Sequence changes in an antibody Fv against an actinomycete DUF3263 domain

The target is a DUF3263 domain-containing protein from Actinomycetes, and the binder is an antibody Fv, a heavy-chain and a light-chain variable domain. Residues are numbered sequentially along each chain, not by an antibody scheme.

Target sequence: MLTPDDVAILDFEAAAPRSLGAKEEAIRRTLGLSPVRYYQRLNVLIDSADALAARPQLVRRLQRVRDQRSL

Starting binder: VH: EVQLQQSGAELVRPGASVKLSCTTSGFTITNLLLHWVKQRPEQGLEWIGRLVPSNGKIKYDPKFQGKATITVDTSSNTAYLHLSSLTSEDTAVYYCDGPNLYSDDDYWGPGTSVTVSS VL: DIVMTQSPSSLTVTTGEKVTMTCKSSQSLFYLLYGHYTLTWYQQKPGQSPKLLIYWASTRYSGVPDRFTGSGSGTDFTLSISGVQAEDLAVYYCQNDINRRLTFGAGTKLELK

Predicted starting complex, target first:
């Protein structure tokens, strides 16, 4: 089951600015997380069945981005 | 405030097994992204595997497949590293470490020394 | 599998000098999902557990003094210590986690004299 904070991370990622600097500044301001913790939690979430069920298009996209790098 | 506690030193014979523990204090183990790391005497660090306690996923370095088994008991906030068929190559200090995903802290346990001798 | 090569294997310097050590990876450590190089530096003092020093190639972990500087990109990374102090006696390890596995370099041992 996703926590409200998990949902907030997923919804932030879906709408995030494209600029890395702007995104990381917004992560701190909006979520109160360091960027490194945001991404660590995001990596855990994109392997979660609950996250896939809740935000399937986002999670599948992020999984593709991750897996392209591992090839 | 001690964040990761590890079990005491082990002196064991070749061919035996050992089960090492890593217990969180002050937070639930489900907040941790947990790694096990081996360090042989006067040598570097080797990653054994990673546990995500919140979803139970485990990944091993291929070198430790069949040697190491990682398990977790979330009700006791304890992760375990089981090492089987011990040889002199397994003589090392074994660390648990990782970030608390819900804080800015990164922890390393104090390590558990395992000595395999006849 | 990514190979991490650290050099030199050991350094001997006097306090107050600048120290530079390198870590080279067999593949780029840029992780597209993060937009950062996933290169981490650890410090292990004699008889102690390792401690996180630098992550994402150049970001100091909380409480790490300014004299520690991480830099680099692609496959080539550097840890520098300006004005080495006696307490900096340690082995320094680089590490990556790019293929959802952690790989450590062999370490650089810093000795003072």
């Amino acid at each position: 089951m996703l926590t409200p904070d998990d949902v907030a991370i997923l919804d932030f990622e879906a709408a995030a600015p494209r600029s890395l600097g702007a995104k990381e500044e917004a992560i701190r301001r909006t979520l109160g997380l360091s960027p490194v913790r945001y991404y660590q939690r995001l990596n855990v979430l994109i392997d979660s069945a609950d996250a896939l069920a809740a935000r399937p298009q986002l999670v599948r996209r992020l999984q593709r981005v991750r897996d392209q790098r591992s090839l | 405030e001690v964040q990761l506690q590890q079990s005491g030193a082990e002196l064991v014979r070749p061919g035996a097994s050992v089960k090492l523990s890593c217990t969180t204090s002050g937070f639930t183990i489900t907040n941790l992204l947990l790694h096990w790391v081996k360090q042989r005497p006067e040598q570097g660090l080797e990653w054994i595997g990673r546990l995500v306690p919140s979803n139970g996923k485990i990944k091993y370095d291929p070198k430790f497949q069949g040697k190491a088994t990682i398990t977790v008991d979330t009700s006791s906030n304890t992760a375990y590293l089981h090492l089987s068929s011990l040889t002199s190559e397994d003589t090392a200090v074994y660390y648990c470490d990782g970030p608390n995903l819900y804080s800015d802290d990164d922890y390393w346990g104090p390590g558990t020394s395992v000595t395999v001798s006849s | 599998d990514i190979v991490m090569t650290q050099s030199p294997s050991s350094l001997t310097v006097t306090t107050g000098e600048k120290v530079t050590m390198t870590c080279k990876s067999s593949q780029s450590l840029f992780y597209l999902l993060y937009g950062h190089y996933t290169l981490t530096w650890y410090q292990q003092k004699p008889g102690q557990s390792p401690k996180l020093l630098i992550y994402w190639a150049s970001t100091r972990y909380s409480g790490v003094p300014d004299r520690f500087t991480g830099s680099g990109s692609g496959t080539d990374f550097t840890l520098s210590i300006s004005g080495v102090q006696a307490e900096d006696l340690a082995v320094y390890y680089c590490q990556n986690d790019i293929n959802r596995r952690l790989t450590f370099g062999a370490g650089t041992k810093l000795e003072l004299k």

Every structure and ranking below was computed by a structure prediction model, not measured, so real binding may look different.

1. Trial 1 tested light-chain L33M, in CDR-L1, and the prediction put it level with the starting design, which stayed as the reference. L33 had packed on target L62 and V65. The methionine packed on target L42, N43 and R66 instead, while the neighbouring light-chain Y31 lost its H-bond to target N43. The likely reason for the tie is that one flexible, greasy side chain replaced another of similar size, so a hydrophobic contact survived even though its partners changed.

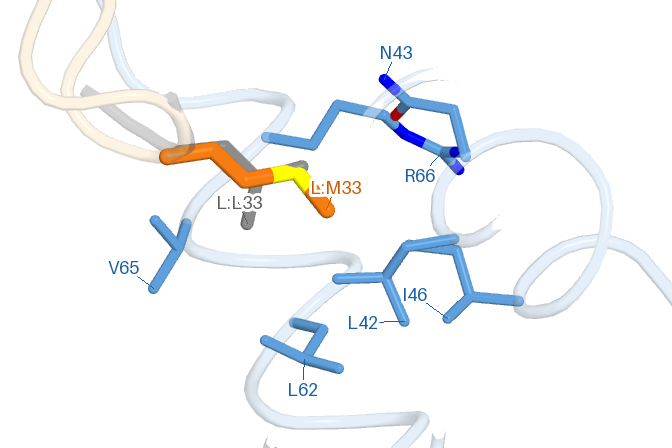
Light-chain L33M, with the old side chain in gray, the new one in orange and target residues L42, N43, I46, L62, V65 and R66 in blue. Dashes in these pictures mark polar contacts in a single prediction; the description keeps to bonds found in a majority of the models.

2. Trial 2 combined heavy-chain D105F, in CDR-H3, with light-chain F30Y, in CDR-L1. The pair made no real difference to the ranking, and the reference was kept. The backbone of heavy-chain residue 105 H-bonded to target R37 both before and after, so that contact did not depend on the aspartate side chain. Heavy-chain D104 lost a similar backbone H-bond to R37. On the light chain, F30 had made a backbone H-bond to target R69, and Y30 kept no lasting contact. The two mutations came together, so a gain from one could have hidden a loss from the other.

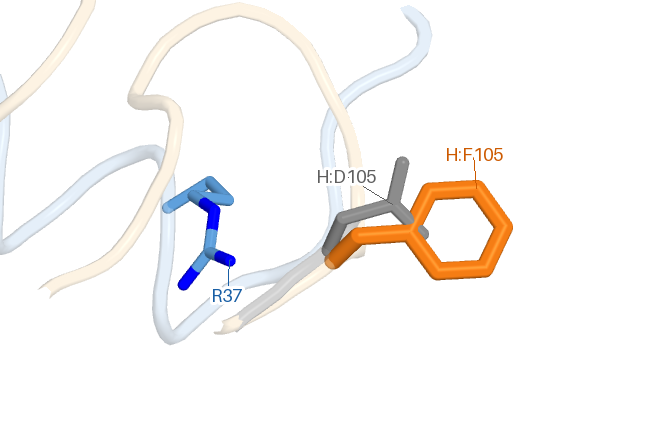
Heavy-chain D105F beside target R37.

3. Trial 3 combined heavy-chain S54T and K57R, both in CDR-H2, and ranked on a par with the reference, which did not change. Residue 54 only grazed target V44 with either side chain. K57 had packed on target D47 and H-bonded to its backbone; R57 kept the H-bond but not the packing. Light-chain Y34 also lost an H-bond to target N43. Both mutations were conservative, and arginine keeps lysine's positive charge near the acidic D47, which probably explains why so little moved.

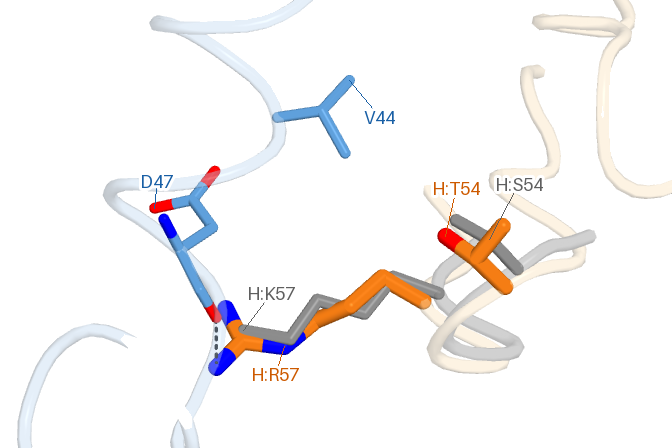
Heavy-chain K57R and S54T near target V44 and D47.

4. Trial 4 combined heavy-chain N55L, in CDR-H2, with heavy-chain D105F, in CDR-H3. It ranked better than the reference, so both mutations were carried forward. N55 had hardly met target V44, whereas L55 packed on V44, D47 and S48. F105 again kept the backbone H-bond to target R37, though heavy-chain P99 lost its packing on Q40 and D104 its backbone H-bond to R37. Leucine probably suits this spot because it offers V44 a greasy partner that asparagine cannot. That makes N55L the likelier source of the gain, but it was never tested without D105F, so the credit stays shared.

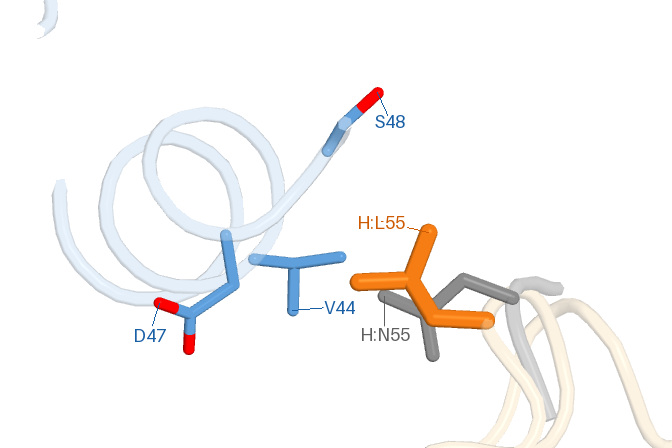
Heavy-chain N55L near target V44, D47 and S48.

5. Trial 5 tested heavy-chain D106A, in CDR-H3, and was predicted to diminish binding, so the reference held. D106 had formed a salt bridge with target R37; A106 touched nothing on the target. The backbone H-bond from heavy-chain F105 to R37 went too. Some contacts appeared elsewhere, including a salt bridge from heavy-chain R50 to target D47, but they did not make up the difference. The natural inference is that R37 needs a negative charge opposite it, which alanine cannot supply.

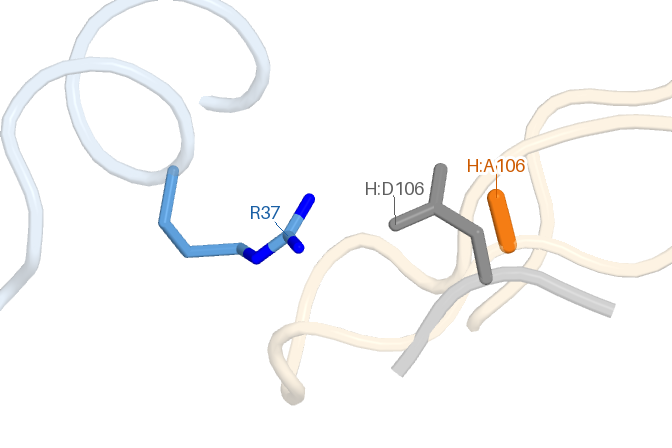
Heavy-chain D106A beside target R37.

6. Trial 6 tested light-chain L32M, in CDR-L1, and came out even with the reference, which stayed in place. In the current reference L32 packed on target Q68 and S70, while M32 made only slight contact with V65 and Q68. The contacts alone would suggest a small loss, and they do not explain why none was predicted. The two side chains are at least alike in size and greasiness.

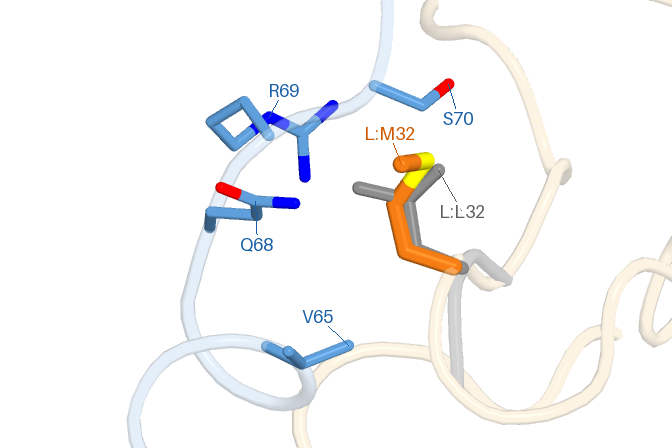
Light-chain L32M near target V65, Q68, R69 and S70.

7. Trial 7 returned to light-chain position 33 with L33F, and again the ranking hardly moved, leaving the reference as it was. L33 now packed on target N43, L62, V65 and R66. The larger phenylalanine covered all four and added L42 and I46. Nearby, light-chain Y31 exchanged its H-bond to N43 for one to the backbone of R66, and light-chain L32 traded packing on Q68 for packing on V65. The extra surface may have been offset by this reshuffling; either way, more contacts did not mean a better prediction.

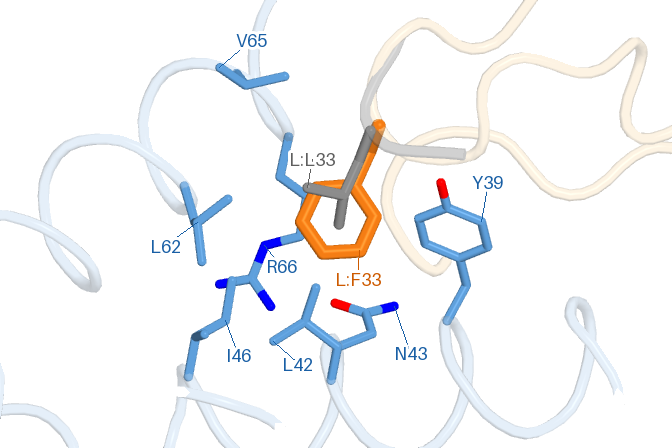
Light-chain L33F near target Y39, L42, N43, I46, L62, V65 and R66.

8. Trial 8 tested heavy-chain L101V, in CDR-H3, and came out behind the reference, so it was dropped. Both leucine and valine packed on target Q40 and R41. Heavy-chain L33, K57 and P99 even gained contacts, while light-chain Y31 lost its H-bond to N43 and light-chain L33 its packing on L62. Valine is shorter than leucine, so it may have filled the space against Q40 and R41 less well, but the contact list does not settle the matter.

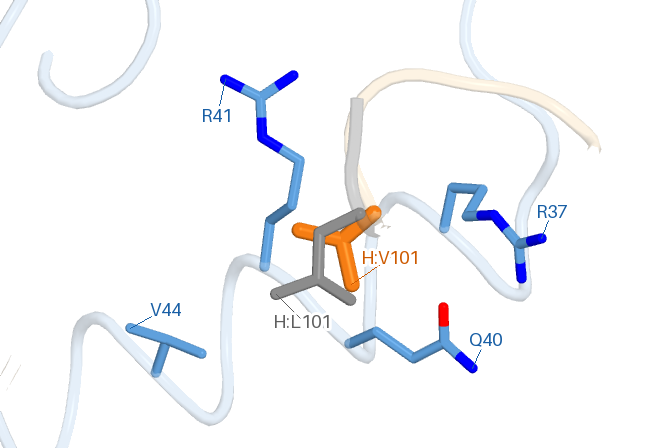
Heavy-chain L101V near target R37, Q40, R41 and V44.

9. Trial 9 combined heavy-chain L101Y with light-chain Y34E, in CDR-L1, and ranked worse, leaving the reference unchanged. Y101 kept the packing on target Q40 and R41 and added V44. E34 still packed on target Y39 and made an H-bond to N43, but it no longer packed on N43. Light-chain L33 also lost L62. Replacing an aromatic ring with a charged side chain beside Y39 may have hurt, yet the trial cannot say which of the two mutations was responsible.

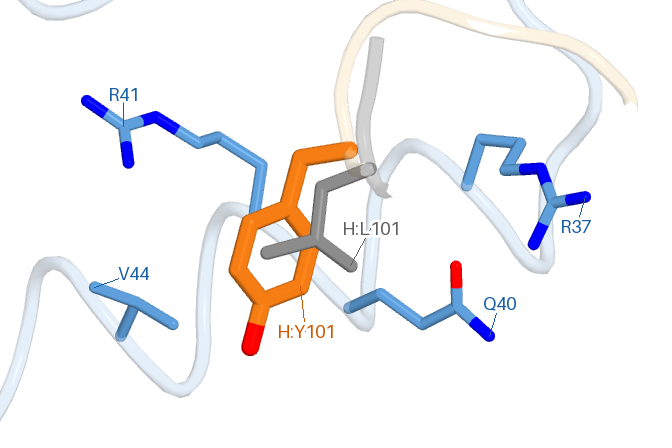
Heavy-chain L101Y near target R37, Q40, R41 and V44.

10. Trial 10 tested heavy-chain Y102P, in CDR-H3, and fell far behind the reference, which was retained. Y102 had packed on target R41, and P102 made no lasting contact with the target. A new H-bond from heavy-chain D104 to target S34 did not compensate. The probable reason is the loss of a large aromatic side chain that could lie against R41, since proline is much smaller and has no aromatic ring.

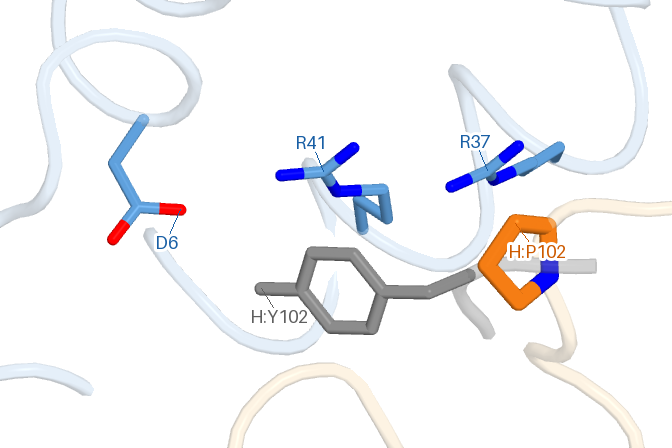
Heavy-chain Y102P near target D6, R37 and R41.

11. Trial 11 combined heavy-chain N100A, in CDR-H3, with light-chain Y31T, in CDR-L1. It was predicted to diminish binding severely, and the reference stood. The backbone H-bond from heavy-chain residue 100 to target R37 survived the change to alanine. Y31 had H-bonded to target N43 and packed on R66, and T31 did neither. The salt bridge between heavy-chain D106 and R37 also disappeared, which fits the drop, given how D106A had fared. Neither mutation can be blamed separately.

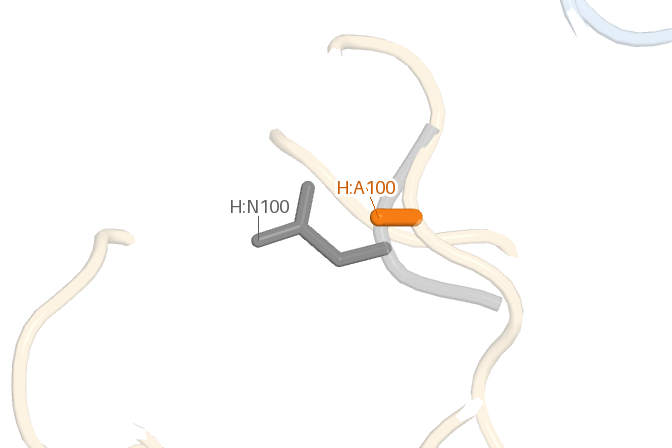
Heavy-chain N100A, with no target residue close enough to be drawn.

12. Trial 12 tested light-chain W56F, in CDR-L2, and matched the reference closely enough that nothing was replaced. W56 had packed on target P35, V36 and Y39; F56 kept V36 and Y39 and gave up P35. Light-chain Y34 gained a backbone H-bond to Y39. Phenylalanine is smaller than tryptophan but still aromatic and greasy, which was apparently enough for this patch.

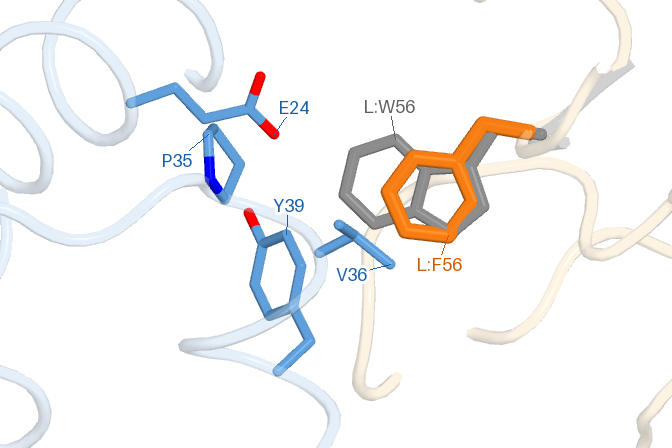
Light-chain W56F near target E24, P35, V36 and Y39.

13. Trial 13 tested light-chain W56A at the same position, and this time the design ranked worse, so the tryptophan stayed. A56 made no lasting contact, losing P35, V36 and Y39 together. Set beside W56F, the result suggests that the patch needs a sizeable hydrophobic side chain, and alanine is too small to reach it.

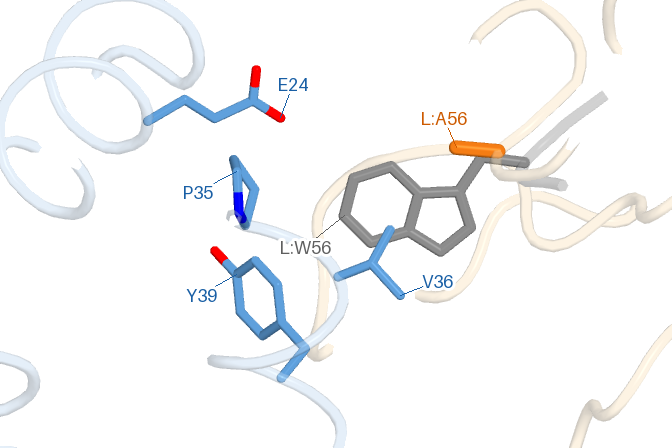
Light-chain W56A near target E24, P35, V36 and Y39.

14. Trial 14 combined heavy-chain K57Y, in CDR-H2, with heavy-chain N100Y, in CDR-H3, and came out behind the reference, which was kept. Y57 packed on target V44 and D47 and H-bonded to D47, while residue 100 kept its backbone H-bond to R37. However, heavy-chain L55 lost its packing on V44 and D47, and heavy-chain L101 lost Q40. The bulky Y57 may have taken the place L55 had been using, though N100Y could have contributed to the loss as well.

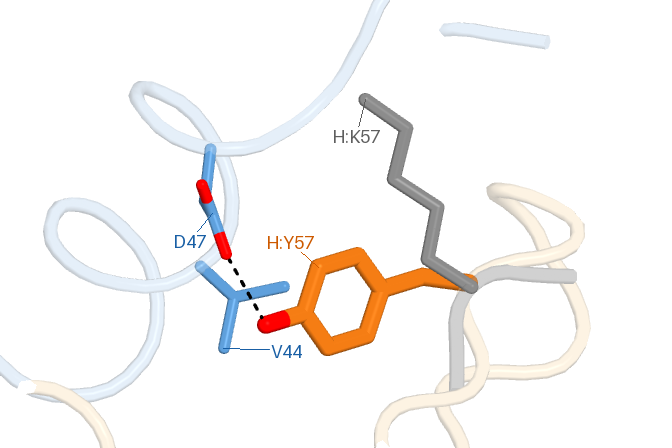
Heavy-chain K57Y near target V44 and D47, with the old binder laid onto the new pose.

15. Trial 15 tested light-chain Y31L, in CDR-L1, and was predicted to boost binding, so it became the new reference. The tyrosine's H-bond to target N43 and packing on R66 were lost, and L31 packed on target D67 and R69 instead. Light-chain Q27 and S28 gained contacts with R69, and heavy-chain P99 packed on Q40 again. Light-chain L33 and H36 each lost a packing contact. Leucine perhaps works here by resting against the carbon-rich part of R69's side chain.

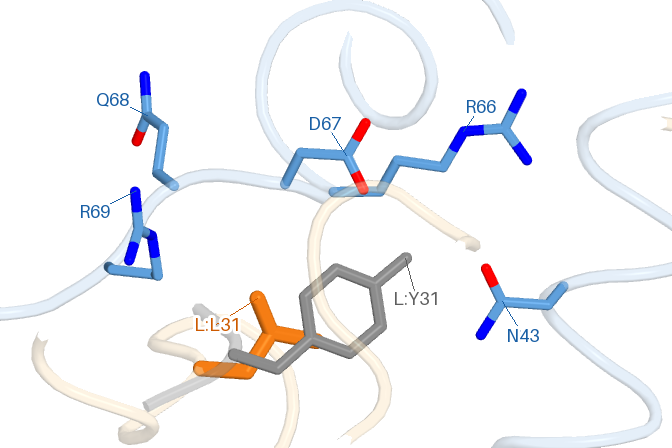
Light-chain Y31L near target N43, R66, D67, Q68 and R69.

16. Trial 16 tested heavy-chain S103R, in CDR-H3, and ranked worse than the updated reference, so it was not kept. The backbone H-bond from residue 103 to target R37 remained, and the long new side chain found no partner of its own on the target. Light-chain S28 and F30 lost H-bonds to target S70, and L31 lost its packing on D67. Light-chain R100 gained a salt bridge with D47. These shifts lie far from the mutation in sequence, and the contacts do not show why it caused them.

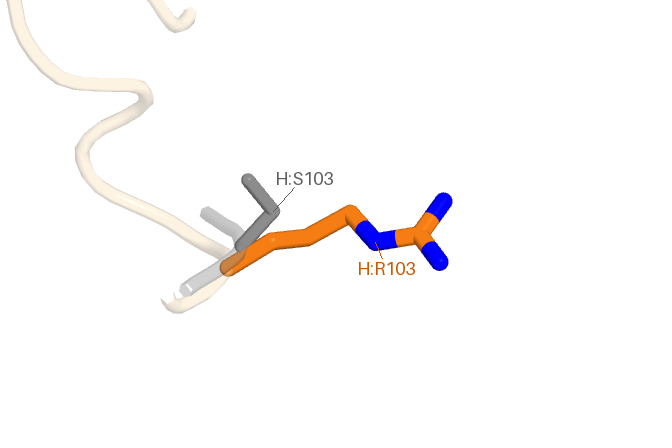
Heavy-chain S103R, with no target residue close enough to be drawn.

17. Trial 17 tested light-chain I98P, in CDR-L3, and the prediction saw no meaningful change, so the reference stayed. I98 had packed on target R69, which P98 only brushed. Heavy-chain P99, light-chain Q27 and light-chain R100 each lost a packing contact too. The contacts do not explain why these losses cost nothing, though they hint that I98 contributed little.

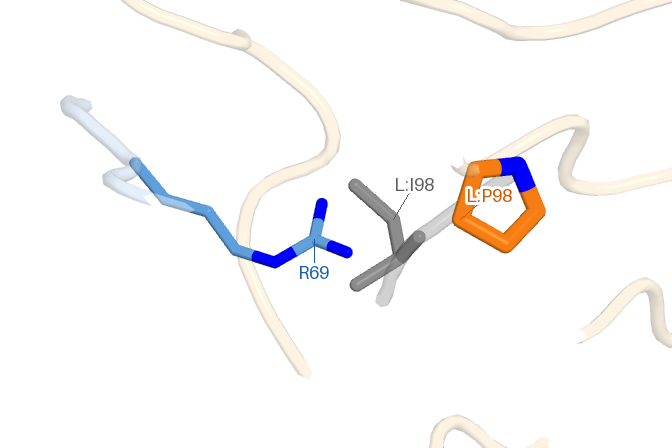
Light-chain I98P beside target R69.

The best design was therefore the one from trial 15, carrying heavy-chain N55L/D105F and light-chain Y31L. It ranked far better than the starting binder, and its interface was predicted with confidence.

Final binder: VH: EVQLQQSGAELVRPGASVKLSCTTSGFTITNLLLHWVKQRPEQGLEWIGRLVPSLGKIKYDPKFQGKATITVDTSSNTAYLHLSSLTSEDTAVYYCDGPNLYSDFDYWGPGTSVTVSS VL: DIVMTQSPSSLTVTTGEKVTMTCKSSQSLFLLLYGHYTLTWYQQKPGQSPKLLIYWASTRYSGVPDRFTGSGSGTDFTLSISGVQAEDLAVYYCQNDINRRLTFGAGTKLELK

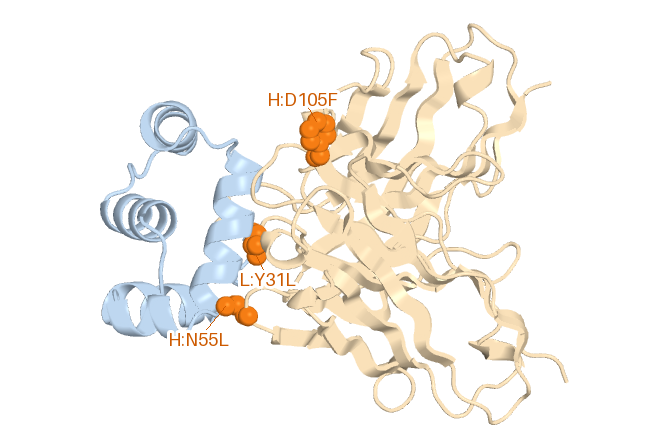
The whole final complex, with the target in pale blue, the binder in pale orange and the side chains that differ from the start as orange spheres.

What does this target want from a binder? The predictions favor an acid at heavy-chain 106 to pair with target R37, and a large aromatic at heavy-chain 102 against R41. Heavy-chain 101 is best left as leucine: valine ranked worse, and so did tyrosine, although that came with Y34E. Light-chain 56 should stay aromatic to cover V36 and Y39; tryptophan and phenylalanine both serve, and alanine does not. A greasy side chain at heavy-chain 55 probably helps against V44, with the caveat that it arrived alongside D105F. At light-chain 31, leucine was favored over tyrosine beside D67 and R69, while threonine lost contact in a trial it shared with N100A. Light-chain 33 tolerates leucine, methionine or phenylalanine, so there is little to gain there.

The things to avoid are removing the charge at heavy-chain 106, placing proline at heavy-chain 102 and putting arginine at heavy-chain 103. Heavy-chain N100 is also safer left alone, since both trials that changed it ranked worse, though each carried a second mutation.